# Shaping a minibinder against S100-A15A

Our target was protein S100-A15A: MPDTPVEDSLFQIIHCFHHYAAREGDVETLSLEELKALLLDSVPRFMDTLGRRQPYYITELFRAADKNKDNQICFDEFLYILGKLVKDYHLQFHRQLCAHYCVQHSLY

We began with this 69-residue minibinder: QSESSFSKRELKAAMLAIIMRLARDGSEEQLFKASYIAVDILEKDLSLEEFRRKFEEFLRVAGVIEEDQ

This is the structural model for those sequences.
Amino acid sequence: MPDTPVEDSLFQIIHCFHHYAAREGDVETLSLEELKALLLDSVPRFMDTLGRRQPYYITELFRAADKNKDNQICFDEFLYILGKLVKDYHLQFHRQLCAHYCVQHSLY
Amino acid sequence: QSESSFSKRELKAAMLAIIMRLARDGSEEQLFKASYIAVDILEKDLSLEEFRRKFEEFLRVAGVIEEDQ
């Protein structure tokens, strides 16, 4: 039952990665600038929320994911970055939900 | 031979692709619910059975498959 939507989603993210990776340099990896373009185009809501806290946020994520220190990231390192974005975004919402809960349930 | 078998890596990639789509076009509630499950999947070393069960719930919350009645 879920295989077709899963397969479609998998092909979409692989295609997305290679679309940006092919712009310059090694076509199997992303540079920092290609990653920035990908994220700003694909997940602007995440970037708008998380980028306000730290102006070098994407650069720090890239540096953390670049295990080989060659200023390029492969698909697996890209997935690591996306996972970190999801975790950071979720933490931000969790803090907002906790504040709302306290006000809504008269904890004062 | 398993014809429908996806590895954990492949399922995680698909999960992240779905979250990217929700971050563009989904409601904040849908994105929050889906990302909550996704964080569990990303942070925990789940057995394959637990992983597939949580992944199915993720798909349901993300609107990829229908909710059970």
């Amino acid at each position: 039952m879920p295989d077709t939507p899963v397969e479609d989603s998998l092909f979409q993210i692989i295609h997305c990665f290679h679309h940006y990776a092919a712009r310059e340099g090694d076509v199997e990896t992303l540079s920092l600038e290609e990653l920035k373009a990908l994220l700003l185009d694909s997940v602007p809501r995440f970037m708008d929320t998380l980028g306000r806290r730290q102006p070098y946020y994407i650069t720090e994520l890239f540096r953390a994911a670049d295990k080989n220190k060659d200023n390029q990231i492969c698909f697996d390192e890209f997935l690591y970055i996306l996972g970190k974005l999801v975790k950071d975004y979720h933490l931000q919402f969790h803090r907002q939900l906790c504040a709302h809960y306290c006000v809504q349930h008269s904890l004062y | 031979q398993s014809e429908s078998s996806f590895s954990k890596r492949e399922l995680k990639a698909a999960m992240l692709a779905i979250i990217m789509r929700l971050a563009r076009d989904g409601s904040e509630e849908q994105l929050f619910k889906a990302s909550y499950i996704a964080v569990d999947i990303l942070e925990k070393d789940l057995s394959l059975e637990e992983f597939r069960r949580k992944f199915e719930e993720f798909l349901r919350v993300a609107g990829v498959i229908e909710e059970d009645q």

The site was largely helical and hydrophobic. The binder's first helix ran from target Val6 and Leu10, past Leu79 and Leu82, to Arg45 and Phe46, while its second helix lay along target Lys87, His90 and Phe93.

Every structure and binding change here was computed, not measured. Each variant was made from the best design so far, the parent sequence, and compared with it. Replacements were always in the binder.

## Around target Phe46 and Phe93

We started with aspartate in place of Ser4 and asparagine in place of Leu31. The predicted interaction lost a great deal of strength against the parent sequence, and no reliable complex emerged. Ser4 had made no lasting contact, whereas Leu31 had rested against target Phe46 and Tyr89, so a polar amide beside those rings was the likelier culprit.

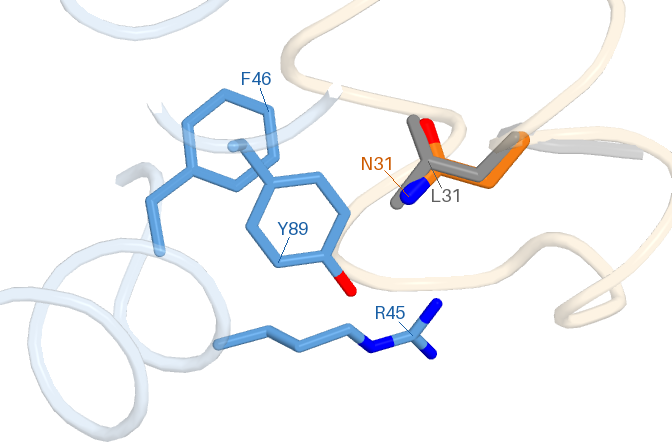
Asparagine (orange, new) in place of Leu31 (gray, old), overlaid on the parent pose beside target Arg45, Phe46 and Tyr89 (blue). Throughout, dashed lines are the polar contacts of just the one model drawn; only those that persist from model to model count as bonds in the text.

The variant with methionine in place of Ala13, tyrosine in place of Leu22, tryptophan in place of Leu31 and glutamine in place of Glu43 behaved, in prediction, as a severely compromised binder. It could not be placed with confidence. Ala13 had faced target Phe75 and Leu79, and extra bulk there or at position 31 may have caused crowding.

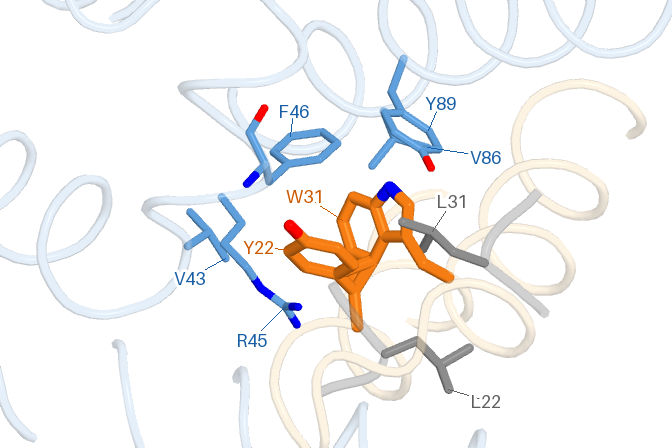
Tryptophan in place of Leu31 and tyrosine in place of Leu22, near target Arg45, Phe46 and Tyr89.

Modeling suggested that, with glutamine in place of Arg21, methionine in place of Glu28, arginine in place of Phe32 and valine in place of Ile65, the binder roughly retained its affinity. Position 21 gave up a hydrogen bond to target Ser9 and position 32 left target His90, while Met28 settled against target Arg45. Perhaps these changes balanced out. The parent sequence stayed.

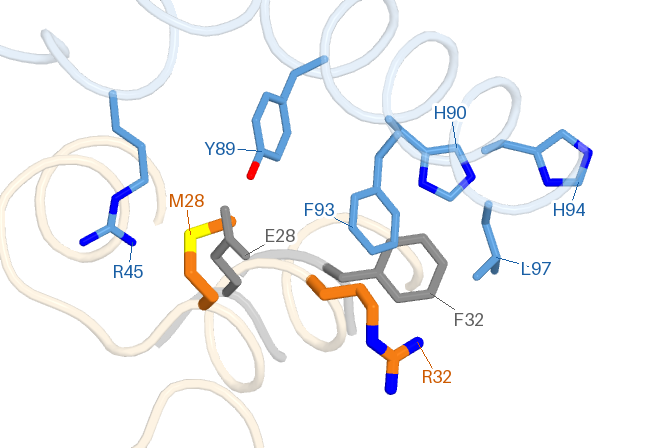
Arginine in place of Phe32 and methionine in place of Glu28, near target Arg45, His90 and Phe93.

Per the model, tyrosine in place of Phe32 with alanine in place of Tyr36 probably boosted affinity, and both were carried forward. Tyr32 kept the old contacts with target His90 and Phe93, reached on to His94 and Leu97, and hydrogen-bonded to His94. Ala36 only grazed target His90, against which binder Ser35 now nestled. Notice that tyrosine preserves the ring and adds a hydroxyl, a plausible match for a surface mixing histidines with nonpolar groups, although neither replacement was tested alone.

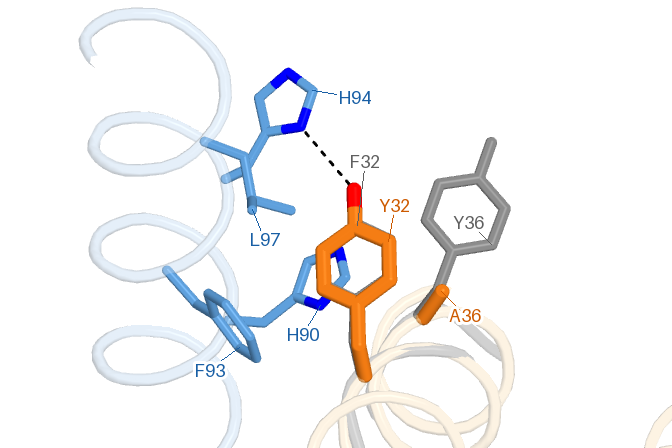
Tyrosine in place of Phe32 and alanine in place of Tyr36, beside target His90, Phe93, His94 and Leu97.

## The middle of the site and its rim

Taken together, leucine in place of Ile18, glutamine in place of Ile19, aspartate in place of Glu28 and phenylalanine in place of Leu31 appeared to strongly disfavor predicted binding. No dependable pose was found. Ile19 had lain against target Phe46 and Val86, where a glutamine might have shed water without finding hydrogen-bond partners.

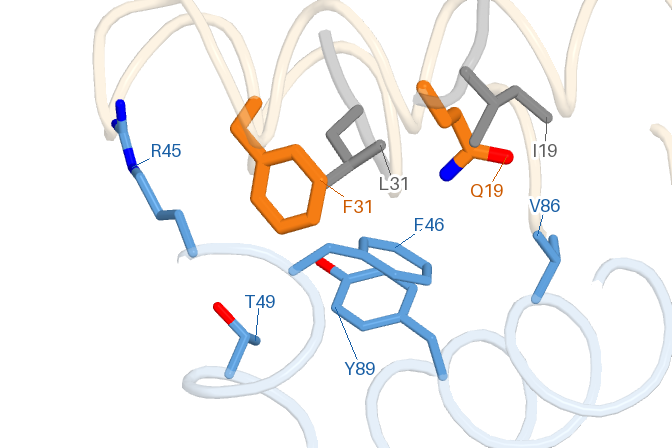
Phenylalanine in place of Leu31 and glutamine in place of Ile19, near target Phe46, Val86 and Tyr89.

With alanine in place of Leu16 and isoleucine in place of Val39, the modeled interaction weakened sharply. Leu16 had spanned target Leu79 and Leu82, but alanine reached only Leu82. Ile39 kept its position's partners, while binder Leu42 came away from target Gly83 and Lys87. A gap in the hydrophobic center seemed the simplest explanation, though isoleucine could also have nudged the second helix.

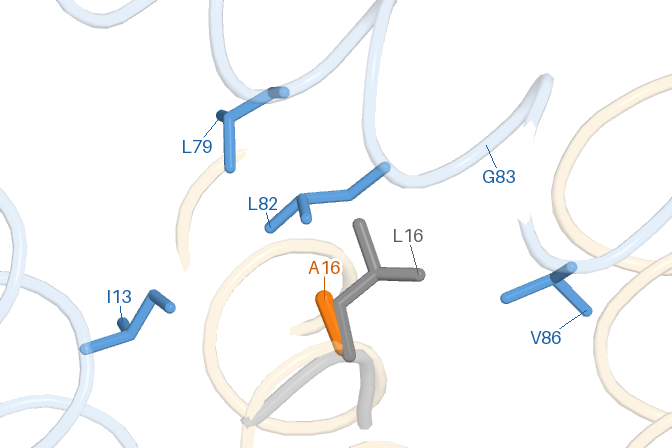
Alanine in place of Leu16, among target Ile13, Leu79, Leu82 and Val86.

The variant with valine in place of both Ala14 and Ala17, isoleucine in place of Ala23 and proline in place of Ala38 was predicted to be a much poorer binder. Its pose shifted, and none of the new residues held a steady contact. The first three alanines had sat close to target Ser9, Leu10, Ile13 and Phe46. Branched side chains may not have fitted there, and proline may have distorted the second helix.

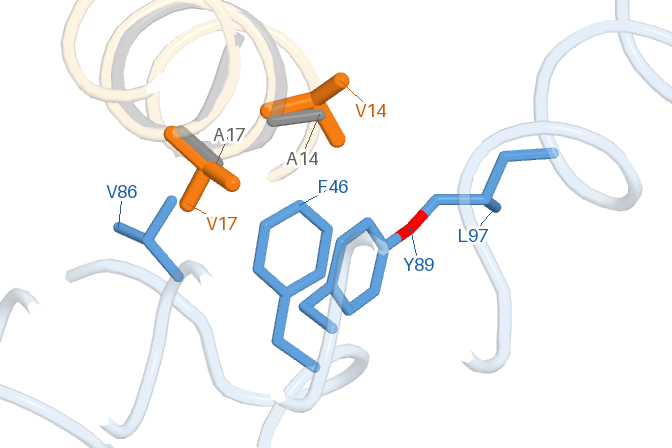
Valine in place of Ala17 and Ala14, with the old binder overlaid on the new pose, near target Phe46, Val86, Tyr89 and Leu97.

Modeling suggested that lysine in place of Leu22 and aspartate in place of Glu28 left affinity about where it was, and neither was kept. Lys22 only brushed target Arg45, as leucine had. Asp28 stayed against target Phe93 and added a salt bridge to Arg45. Such ion pairs compete with water, which may be why the new bridge brought no evident gain.

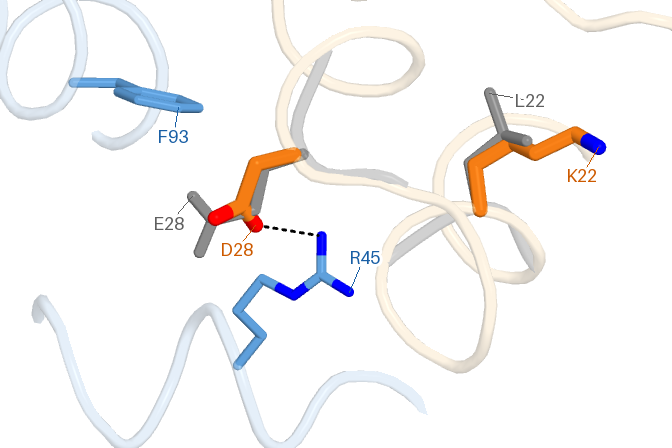
Aspartate in place of Glu28 and lysine in place of Leu22, beside target Arg45 and Phe93.

## Around target Leu10, Leu79 and Lys87

Per the model, glycine in place of Ala13 with arginine in place of Glu43 probably lowered affinity steeply. There was no trustworthy complex to inspect, but the parent suggested two causes. Glycine removed a methyl group from against target Leu79 and tends to loosen helices. Arginine put a positive charge where glutamate had formed a salt bridge with target Lys87.

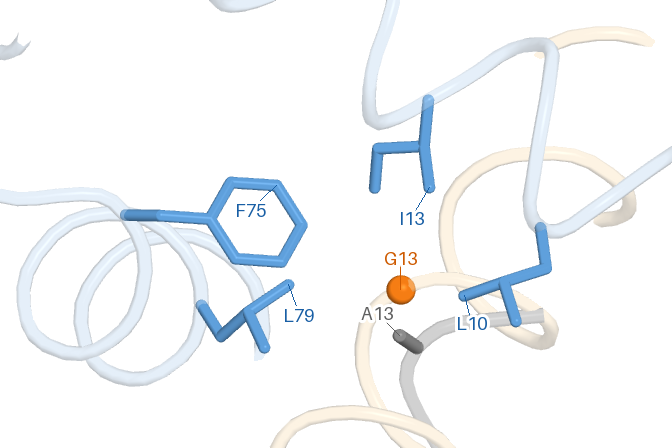
Glycine in place of Ala13, overlaid on the parent pose near target Leu10, Phe75 and Leu79.

As a set, tyrosine in place of Phe6, lysine in place of both Ile19 and Arg24, and leucine in place of Gln69 appeared highly unfavorable to computed binding. The pose became uncertain. Phe6 had covered target Val6, Glu7 and Leu10, and tyrosine was a modest change there. More suspect was the charge at position 19, which had faced nonpolar target Phe46 and Val86.

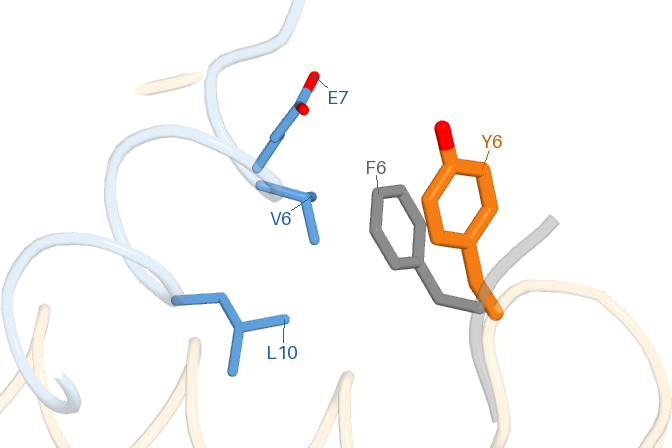
Tyrosine in place of Phe6, overlaid on the parent pose beside target Val6, Glu7 and Leu10.

With tyrosine in place of Arg9, leucine in place of Ala13, valine in place of Leu42 and aspartate in place of Glu66, the predicted interaction lost strength. Tyr9 traded a salt bridge to target Asp76 for a hydrogen bond, and Leu13 touched target Leu10 and Phe75 as well as Leu79. The shorter Val42, however, no longer reached target Gly83 or Lys87. That loss, or strain from the larger Leu13, may have outweighed the added contacts.

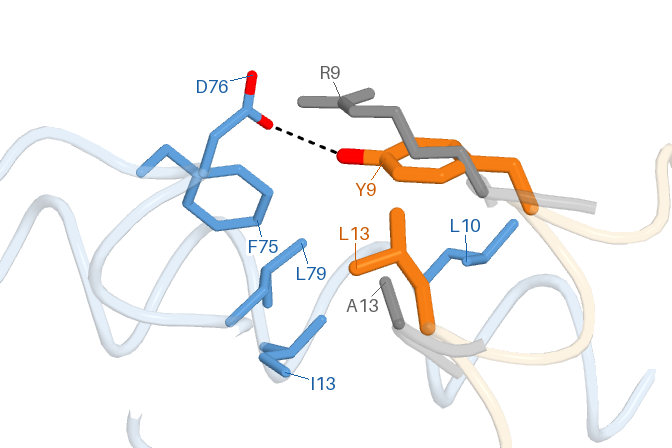
Leucine in place of Ala13 and tyrosine in place of Arg9, near target Leu10, Phe75, Asp76 and Leu79.

The variant with tyrosine in place of Phe6 and proline in place of Glu66 behaved in the model much like the parent sequence, which was retained. Tyr6 held target Val6 and Glu7 but let go of Leu10, and position 66 remained out of contact. So tyrosine could be tolerated here, which strengthened the earlier suspicion of binder Lys19.

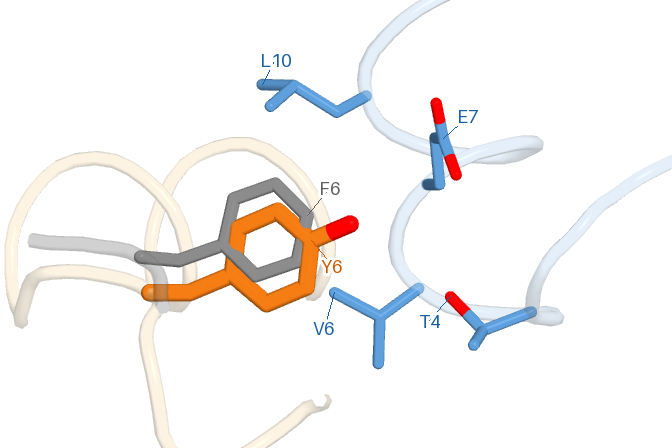
Tyrosine in place of Phe6, beside target Thr4, Val6, Glu7 and Leu10.

Modeling suggested that, with arginine in place of Ala13 and phenylalanine in place of Leu42, the binder lost much of its affinity. No convincing arrangement appeared. Arginine would have brought a long, charged chain against target Leu79, and a rigid ring may have fitted poorly over target Gly83.

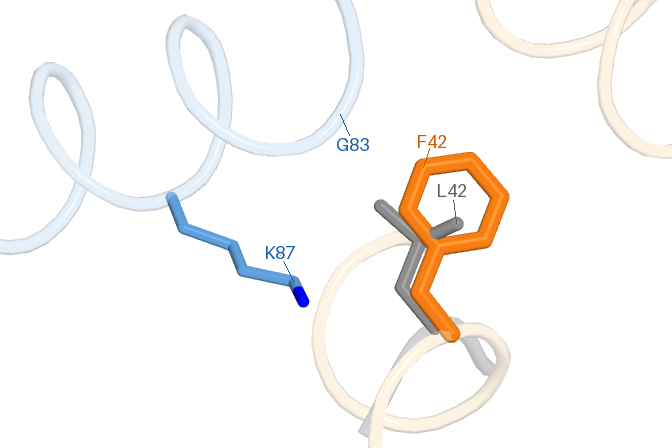
Phenylalanine in place of Leu42, overlaid on the parent pose beside target Gly83 and Lys87.

## From target His94 across to Val6

Per the model, asparagine in place of Arg9, threonine in place of Ile18, tyrosine in place of Met20 and glutamine in place of Tyr32 probably cut affinity drastically. The binder could not be reliably positioned. The salt bridge to target Asp76, the packing against target Val43 and Leu82, and the aromatic contacts around target Phe93 were all at stake, so blame could not be assigned.

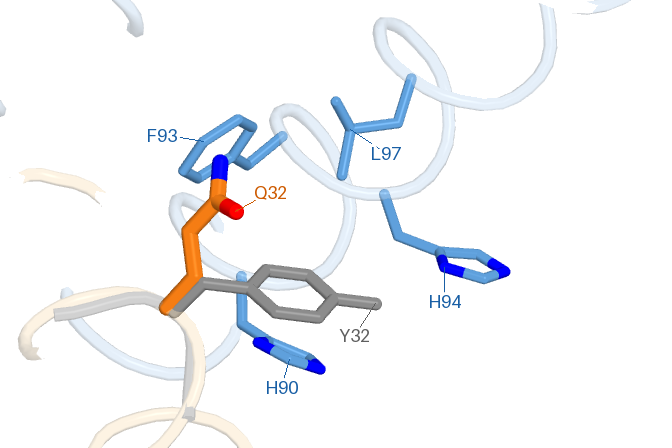
Glutamine in place of Tyr32, overlaid on the parent pose near target His90, Phe93, His94 and Leu97.

Taken together, leucine in place of Glu3, tyrosine in place of both Phe6 and Arg9, and methionine in place of Ile19 appeared to favor predicted binding, and all four entered the parent sequence. Tyr6 hydrogen-bonded to target Thr4 while covering Val6 and Leu10. Tyr9 exchanged the salt bridge to target Asp76 for a hydrogen bond and lay against both Asp76 and Leu79. Met19 kept target Val86 but not Phe46, and Leu3 merely skimmed target Val6.

Binder Leu11 and Ala14 also gained contact with target Val6, and binder Met20 with target Ile13, although Glu43 lost its salt bridge to target Lys87. The first helix may have seated more snugly. Each tyrosine had appeared before in variants that brought no gain, so the credit belonged to the combination.

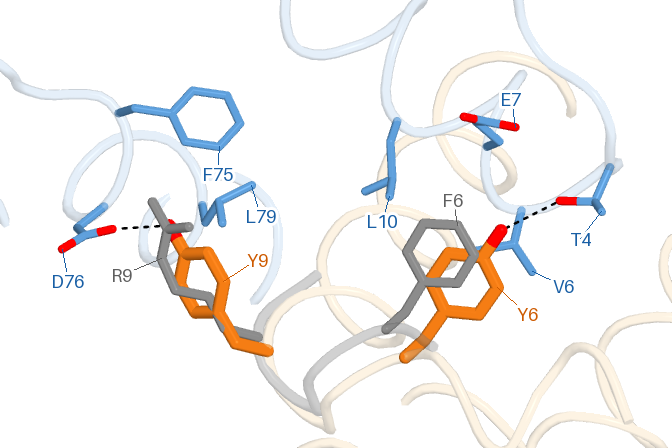
Tyrosine in place of Phe6 and Arg9, near target Thr4, Val6, Leu10, Asp76 and Leu79.

## Around target Pro44 and Val86, and the binder's outer surface

With lysine in place of Arg24 and threonine in place of Ser27, the computed interaction kept about the strength of the new parent sequence, and neither was adopted. Lys24 leaned on target Pro44, where arginine had only skirted Ser42 and Arg45. Position 27 still scarcely met target Arg45. This rim seemed tolerant of conservative replacements.

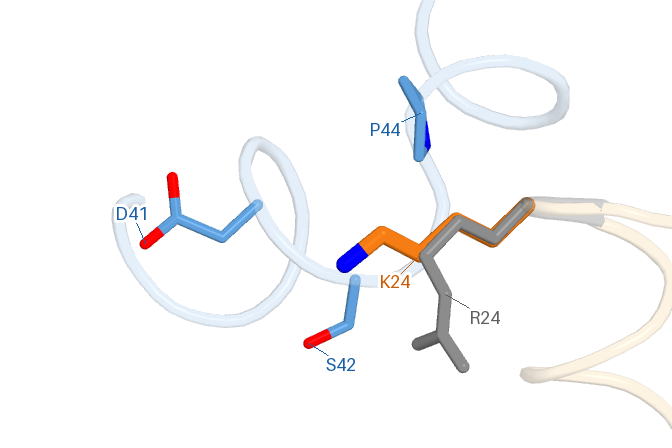
Lysine in place of Arg24, beside target Asp41, Ser42 and Pro44.

The variant with isoleucine in place of Tyr9, methionine in place of Ile18, phenylalanine in place of Leu31 and leucine in place of Val39 was predicted to bind about as well as the parent sequence, which stayed. Ile9 lost target Asp76 and Leu79, while Met18 picked up target Val6 and Phe31 reached target Val86, perhaps in compensation. Phenylalanine could therefore fit at position 31, pointing again to binder Gln19 in the earlier variant that carried both.

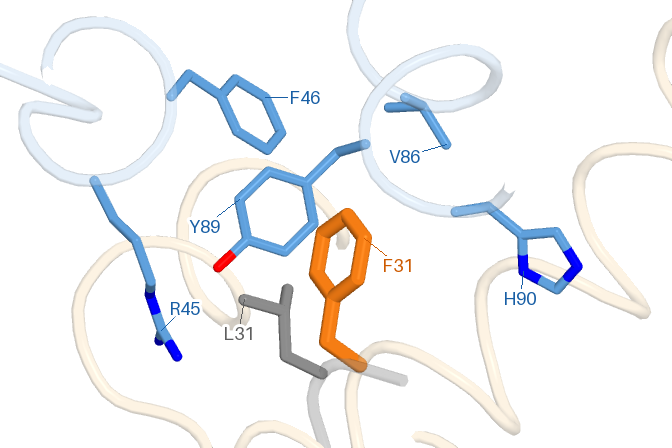
Phenylalanine in place of Leu31, among target Phe46, Val86 and Tyr89.

Modeling suggested that, with arginine in place of Ser4, Lys8 and Lys33, and isoleucine in place of Lys12, the binder essentially retained its affinity. None of these positions had a steady target contact before or after, and the replacements were not kept.

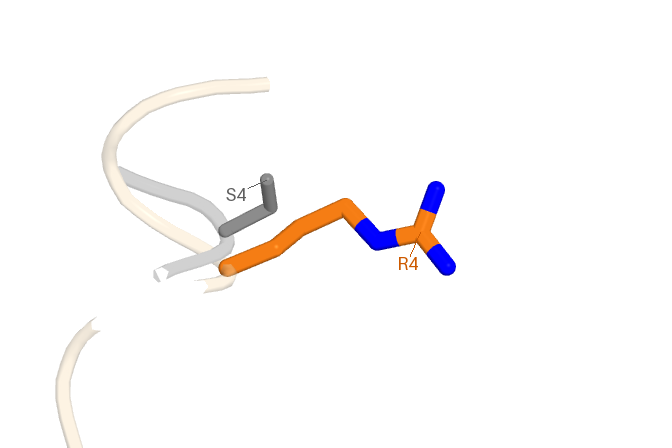
Arginine in place of Ser4, with no target residue near enough to draw.

## The whole interface

The best design overall was the variant that added Leu3, Tyr6, Tyr9 and Met19 to the earlier Tyr32 and Ala36, and it was predicted to bind better than the starting minibinder, with a confidently modeled interface.

Its sequence was: QSLSSYSKYELKAAMLAIMMRLARDGSEEQLYKASAIAVDILEKDLSLEEFRRKFEEFLRVAGVIEEDQ

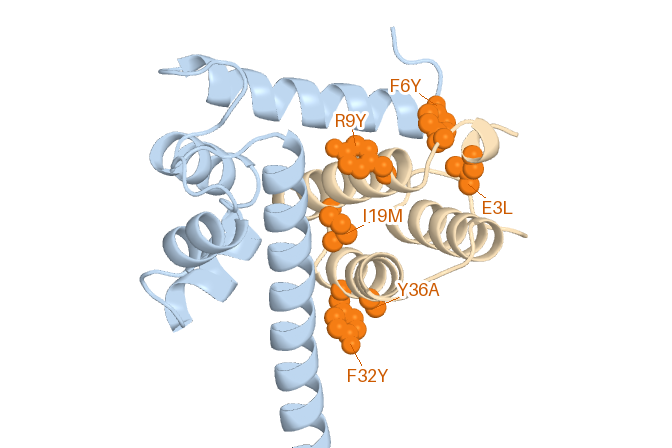
The final complex, with the target in pale blue, the binder in pale orange and side chains that differ from the start as orange spheres.

So what did this target want? The predictions favored a nonpolar center: binder Leu16 on target Leu79 and Leu82, binder Met20 on target Ile13, Val43 and Leu82, and methionine or isoleucine at position 19 on target Val86. They favored leucine, or accepted phenylalanine, at position 31 against target Phe46 and Tyr89, along with leucine at 42 over target Gly83 and close-fitting alanines at 13, 14, 17 and 23. Around that center they favored tyrosines that both packed and hydrogen-bonded, with positions 6, 9 and 32 reaching target Thr4, Asp76 and His94, respectively.

Because replacements always came in groups, the warnings remained inferences. The predictions argued against polar or charged residues at binder position 19, asparagine or tryptophan at 31, shorter side chains at 16 or 42, replacing those close-fitting alanines, and putting proline within a helix. Changes to the outward-facing surface offered no predicted benefit.